The target is a DUF3192 domain-containing protein from Halieaceae.

Target sequence: MMLNRAAVLALVSLAGCAGVPDATDISEEISRGMNYEEIFVMLSDYEMERDFRGDATALQFCSGSNKNAEYVIVWFIGDQVEGVSQYYKEIPSDERCGWFFGEVDWAQAPTAVKTELYIE

Starting nanobody, numbered sequentially along the chain: QVQLQESGGGLVQAGGSLRLSCAASGRNLILLAMGWFRQAPGTEREFVAAIDTDDGTTYYADSVKGRFTISIDKAKNTVYLQMNSLKPEDTAVYYCAALYEDEEGFTRPYWGQGTQVTVSS

The predicted pose of the binder on its target:
Amino acid sequence: MMLNRAAVLALVSLAGCAGVPDATDISEEISRGMNYEEIFVMLSDYEMERDFRGDATALQFCSGSNKNAEYVIVWFIGDQVEGVSQYYKEIPSDERCGWFFGEVDWAQAPTAVKTELYIE
Amino acid sequence: QVQLQESGGGLVQAGGSLRLSCAASGRNLILLAMGWFRQAPGTEREFVAAIDTDDGTTYYADSVKGRFTISIDKAKNTVYLQMNSLKPEDTAVYYCAALYEDEEGFTRPYWGQGTQVTVSS
């Protein structure tokens, strides 16, 4: 896949303004058992980061700026969603939320993920 | 691999000025923004300033607005921080940062090694 980020940014600029839906709102559409590709396509307009531990993946995405930047972690075992977590950060006005992804705390993962990874 | 090379730190009297610079490199990556963060002993890393590479939009922490100016040379992927009217509370290690999008579409900040800025009264 090519330089989609630059192309996406250019398209958003030409469209003239619509931000992405709030991360916490879109997270309500994410359910256990959805697959990774489905989630990746759903989140294609969001800034994203991911981390791995064993066969588990924590995919984070974010929206907003200012006092209520919203962050969502989608937890996977293999290809399937096991749950979502949310957190918030106060970040500088109008700055990209992608500067400020929090480090993944695997102890806060859903029970199924912790059991898979032998985390107490 | 992304590499960030910082310069310009040092010791300066309160009211003085310093200019930091940082060049970034990264193959097969899209450079979205560059910026500066700082960290004083016993504190968390704090945002200072950033500039978007596509349109040059600048952002500043409230504590530095009006005193610091960020700029970029896009041809060299080099960011500059002009720091004027320095105060002792500006004393910190200043980290250059670059926000990249990788080939898979994931966003990640990359950090330099840091340069010490010390402002004496």

All structures and outcomes described here are computed predictions, and none has been measured in an experiment.

Trial 1 makes Y59N in the binder's CDR2, where the tyrosine lies against target loop residues D94 and E95. Predicted affinity rises sharply, and this variant becomes the parent, the design on which further mutations are made. N59 hydrogen bonds to target E95 and the backbone of S93, suggesting that a short polar side chain suits this acidic loop better than a ring.

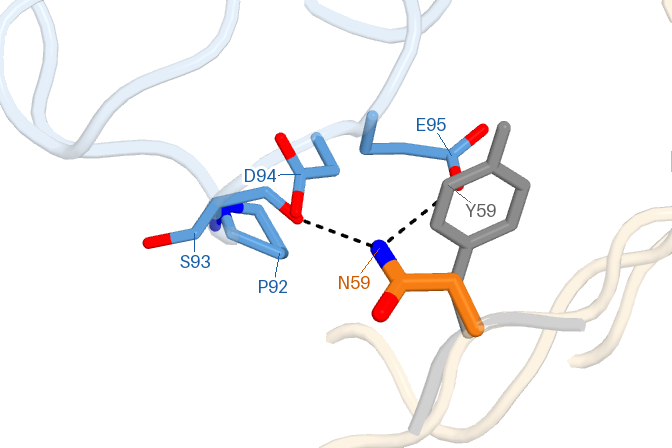
Y59N beside target P92, S93, D94 and E95, with the old side chain gray, the new one orange and target residues blue. Only one of the repeated predictions is pictured each time, with dashes for its possible hydrogen bonds; the discussion ignores those that don't recur across predictions.

Trial 2 tests E104I in CDR3, replacing a glutamate that forms a salt bridge with target R50. The predicted effect is negative, so the parent stays. I104 only grazes target F40 and R50, which probably does not repay the lost charge pair.

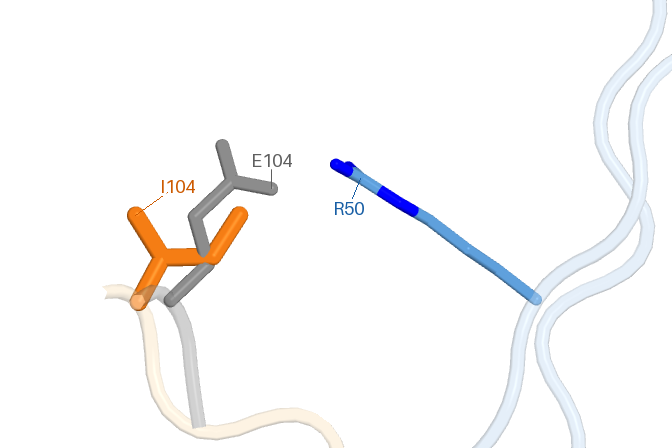
E104I next to target R50.

Trial 3 combines L32K in CDR1 with L99R and T107S in CDR3. L32 brushes target E47 and R96, and L99 rests on target R96 and W99. T107 touches target G98 and shares a backbone hydrogen bond with M48. The variant underperforms badly in silico. It has no reliable binding pose, so contacts cannot explain the loss, though new positive charges near target R96 may be repelled.

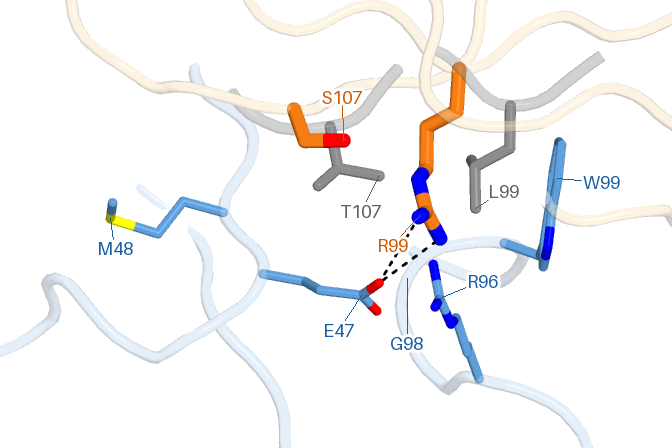
L99R and T107S with target E47, M48, R96, G98 and W99.

Trial 4 brings together G35H in CDR1, L99F and E104L. G35 just reaches target W99, L99 contacts target R96 and W99, and E104 pairs with target R50. Predicted affinity falls steeply, and the binder cannot be placed with confidence. Two added rings might crowd the target tryptophan while the charge pair is also removed, but these effects are not separated.

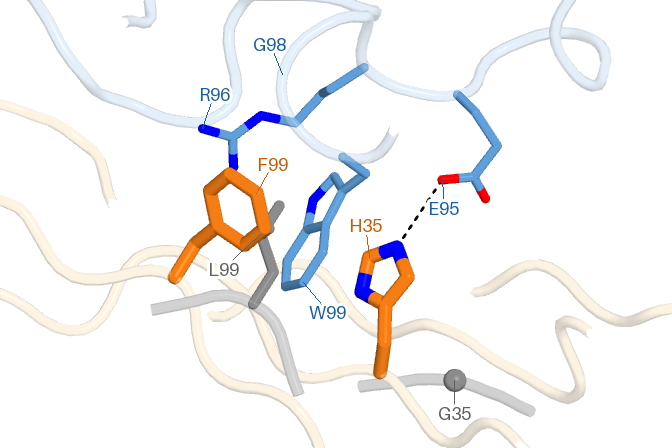
L99F and G35H with target E95, R96, G98 and W99.

Trial 5 makes two CDR3 mutations, A97V and T107V. A97 sits against target W99, while T107 meets target M48 and G98. The predicted effect is strongly negative. No dependable complex emerges; there may be too little room for valine beside the tryptophan, although neither mutation is tested alone.

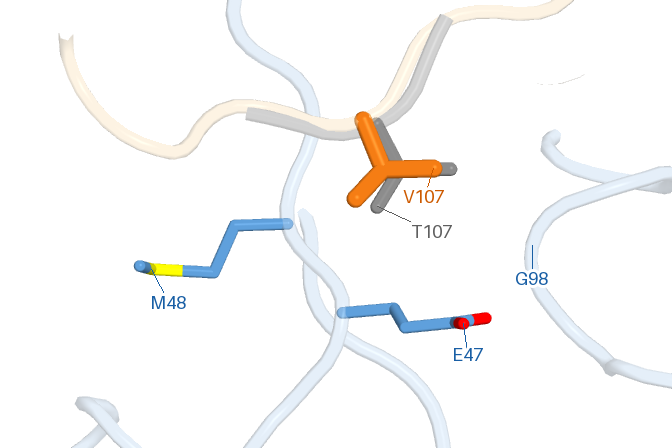
T107V near target E47, M48 and G98.

Trial 6 pairs A33S in CDR1 with E101R in CDR3. A33 touches target W99, and E101 has no lasting contact with the target. The pair outperforms the parent in silico, and both mutations are carried forward. S33 still lies against the tryptophan, R101 finds no steady partner, and binder L99 gains a contact with target G98. Subtly improved packing or a better charge match to this acidic target could be responsible.

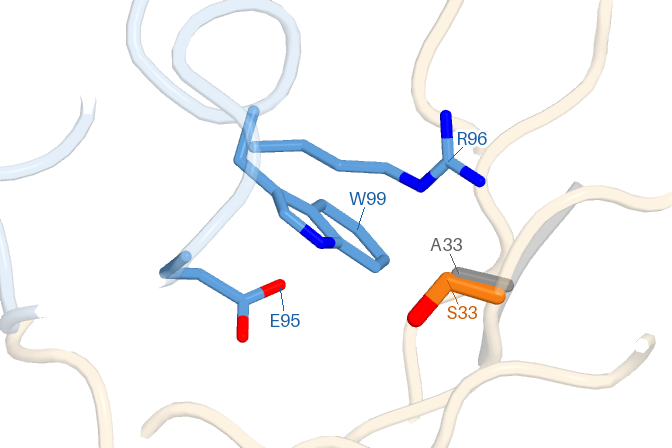
A33S beside target E95, R96 and W99.

Trial 7 introduces E104I and T107I, at the salt bridge to target R50 and the contact with target M48 and G98. Predicted affinity falls far below the parent's. I104 only skims target F40 and R50, while I107 keeps the backbone bond but leans on target E47 in place of G98. Binder L99 also loses target G98, and binder F106 loses target E49. A shift in CDR3 may compound the missing salt bridge.

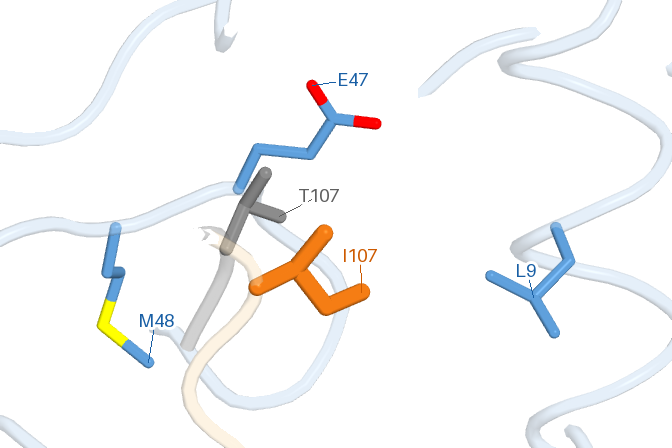
T107I with target L9, E47 and M48, the old binder overlaid on the new pose.

Trial 8 tests S33M, A97L and F106M. S33 and A97 both touch target W99, and F106 in CDR3 nestles among target F40, M48, E49, R50 and L59. The result is a large fall in predicted affinity, with no trustworthy pose. Longer side chains plausibly crowd the tryptophan, and methionine may fill the phenylalanine's largely hydrophobic site poorly, but the blame cannot be divided.

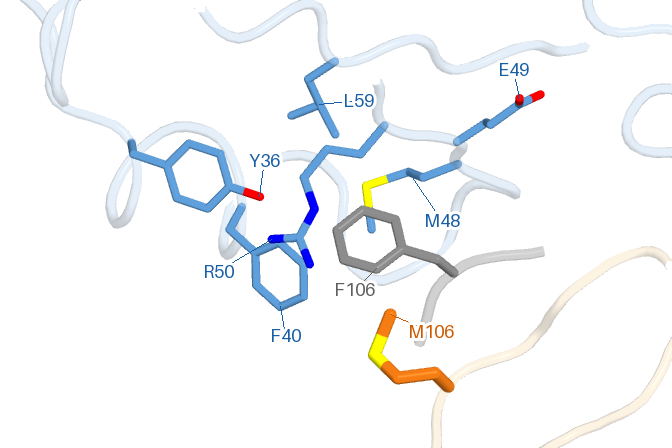
F106M among target Y36, F40, M48, E49, R50 and L59, the variant overlaid on the parent's pose.

Trial 9 combines L32D with T107I. L32 lightly contacts target E47 and R96, and T107 meets target M48 and G98. This variant underperforms in silico. D32 forms a salt bridge with target R96, but binder D52 in CDR2 loses its own, so one charge pair merely replaces another. I107 again keeps the backbone bond and rests on target E47, and F106 again loses target E49.

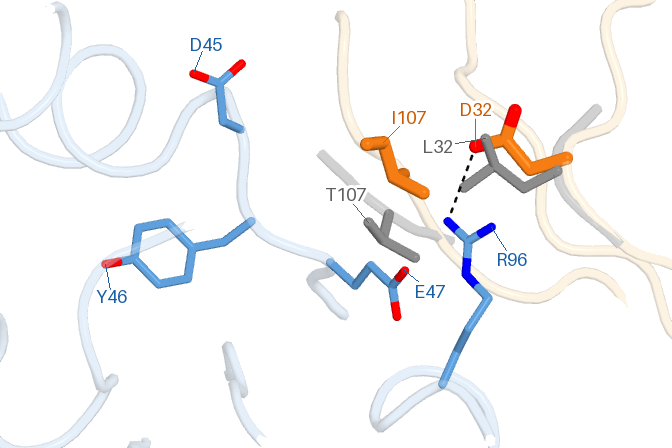
T107I and L32D with target D45, Y46, E47 and R96, the old binder overlaid on the new pose.

Trial 10 makes L32D alone, changing only the leucine that skirts target E47 and R96. Predicted affinity falls markedly. D32 lies against target R96 and pairs with its charge, while D52 loses that salt bridge and T107 loses target G98. Placing a carboxylate near target E47, partly shielded from water, may cost more than the new pair returns.

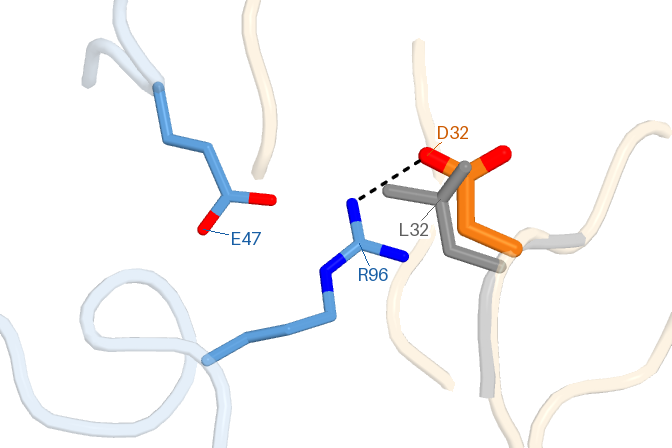
L32D with target E47 and R96.

Trial 11 places S33R and G35R in CDR1, where S33 rests on target W99 and G35 scarcely reaches it. The predicted effect is severely negative. The pose is too uncertain to read, but two long, charged side chains probably cannot fit where small residues border the tryptophan.

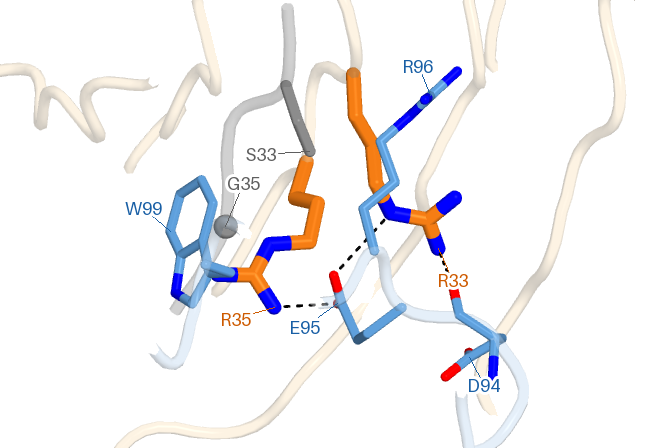
S33R and G35R with target D94, E95, R96 and W99.

Trial 12 joins L32D to R108K in CDR3. L32 grazes target E47 and R96, and R108 has no consistent target contact. In silico, the variant underperforms by a wide margin. D32 again pairs with target R96, K108 brushes target E49, and T107 loses target G98. The D52 salt bridge survives this time, so its loss is unlikely to be the whole problem with aspartate at 32.

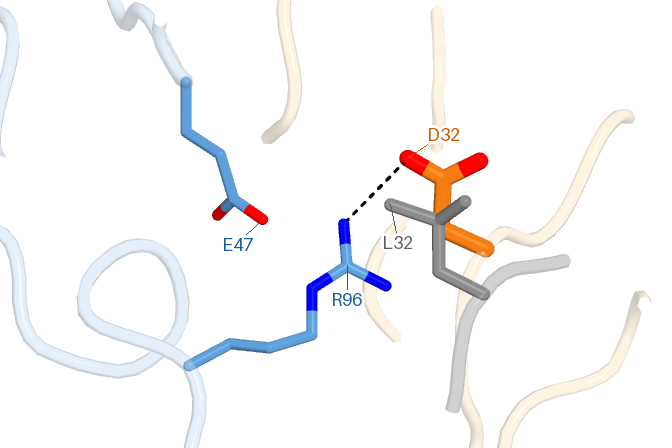
L32D beside target E47 and R96.

Trial 13 couples E104I with P109A in CDR3. E104 pairs with target R50, and P109 lies on target W99. Predicted affinity is essentially unchanged, and the parent is retained. I104 now settles against target F40, while A109 keeps the tryptophan contact. Since E104I alone is unfavorable in an earlier parent, removing the proline may let the loop adjust and compensate.

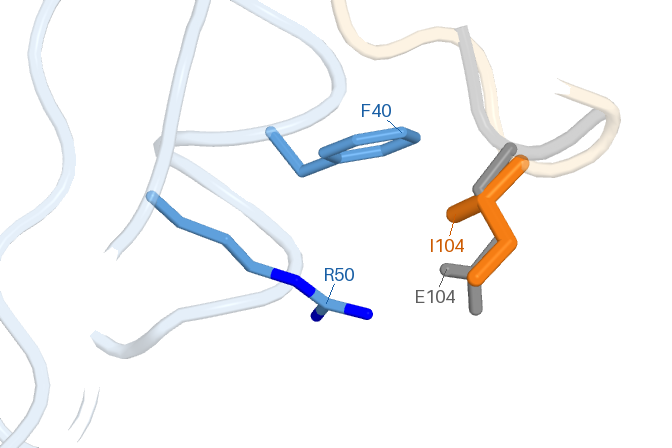
E104I with target F40 and R50.

Trial 14 makes N59T, T107V and P109K. N59 hydrogen bonds to target S93 and E95, T107 meets target M48 and G98, and P109 touches target W99. Predicted affinity rises, and all three mutations pass into the new parent. T59 keeps a hydrogen bond to target E95 and rests against both it and D94. V107 retains the backbone bond and contacts target E47. K109 lies along target W99 and hydrogen bonds to its backbone. Elsewhere, S33 gains a hydrogen bond to that tryptophan, and L32 closes onto target R96. The added bonds may explain the gain, though no single mutation can be credited. Valine's acceptance at 107 here makes A97V the likelier problem in trial 5.

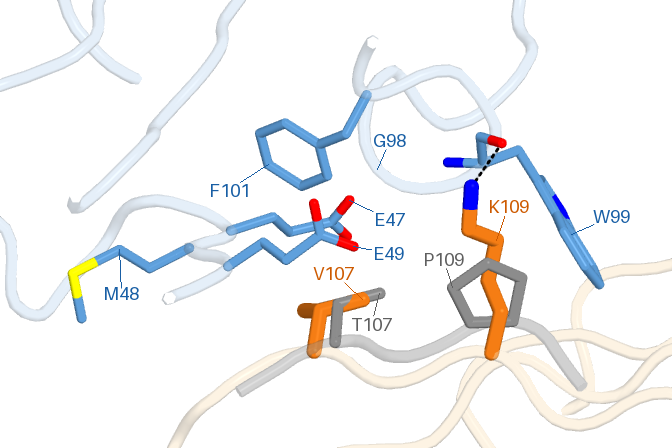
T107V and P109K with target E47, M48, E49, G98, W99 and F101.

Trial 15 tests R101I and K109Y. In this parent, R101 faintly touches target Y46 and E47, and K109 both lies against target W99 and bonds to its backbone. The predicted effect is heavily negative, and no convincing pose is found. Tyrosine may be unable to reproduce the lysine's fit, and removing two positive charges could also matter against an acidic target.

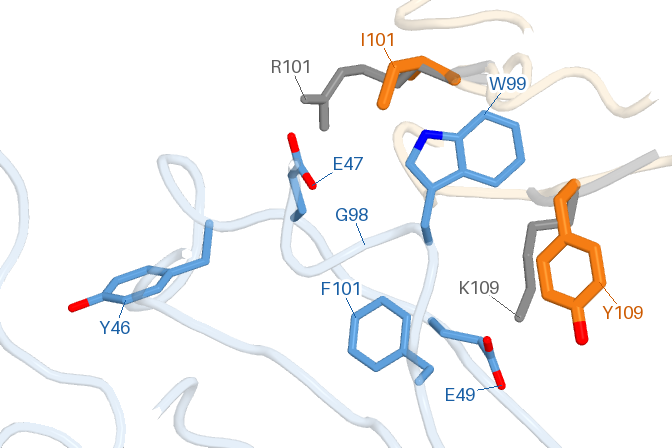
K109Y and R101I with target Y46, E47, E49, G98, W99 and F101.

Trial 16 makes T59K, replacing the threonine that touches target D94 and hydrogen bonds to E95. Predicted affinity falls sharply, leaving the parent in place. K59 contacts both acidic residues but forms neither a hydrogen bond nor a salt bridge. This loop appears to reward a short, well-placed polar group more than an opposite charge.

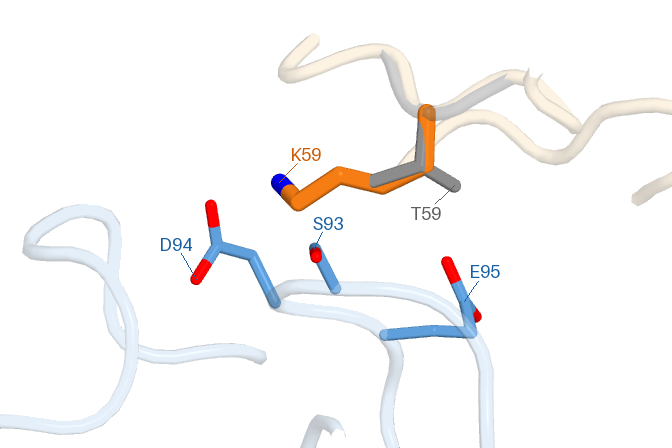
T59K with target S93, D94 and E95, the old binder overlaid on the new pose.

The best design overall comes from trial 14. It carries A33S, Y59T, E101R, T107V and P109K, has a confidently predicted interface, and far outperforms the starting nanobody in silico.

Final sequence: QVQLQESGGGLVQAGGSLRLSCAASGRNLILLSMGWFRQAPGTEREFVAAIDTDDGTTTYADSVKGRFTISIDKAKNTVYLQMNSLKPEDTAVYYCAALYRDEEGFVRKYWGQGTQVTVSS

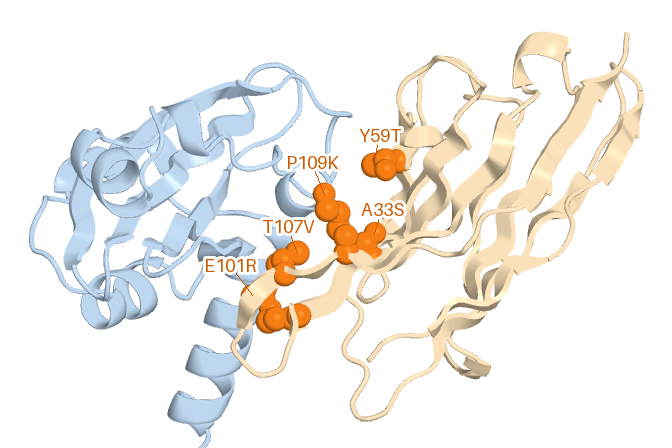
The whole final complex, with the target pale blue, the binder pale orange and side chains that differ from the start as orange spheres.

The predictions favor a binder that surrounds target W99 without crowding it. That means small residues at 33, 35 and 97, leucine at 99 and framework F37, with framework F47 covering target P92 and F100. Serine at 33 and lysine at 109 add hydrogen bonds to the tryptophan. Along the target strand, the favored CDR3 has phenylalanine at 106 against target F40, M48 and L59, threonine or valine at 107 bonding backbone to backbone with target M48, and glutamate at 104 for target R50, though isoleucine there is tolerated alongside P109A. At the target's D94 to R96 loop, the preference is for asparagine or threonine at 59 to hydrogen bond with target E95, and aspartate at 52 with leucine at 32 to engage target R96.

The clearest things to avoid, according to the predictions, are aspartate at 32 and tyrosine or lysine at 59. Larger residues at 33, 35, 97 or 99, methionine at 106, isoleucine at 107 and tyrosine at 109 also look unfavorable, although each is tested only together with other mutations.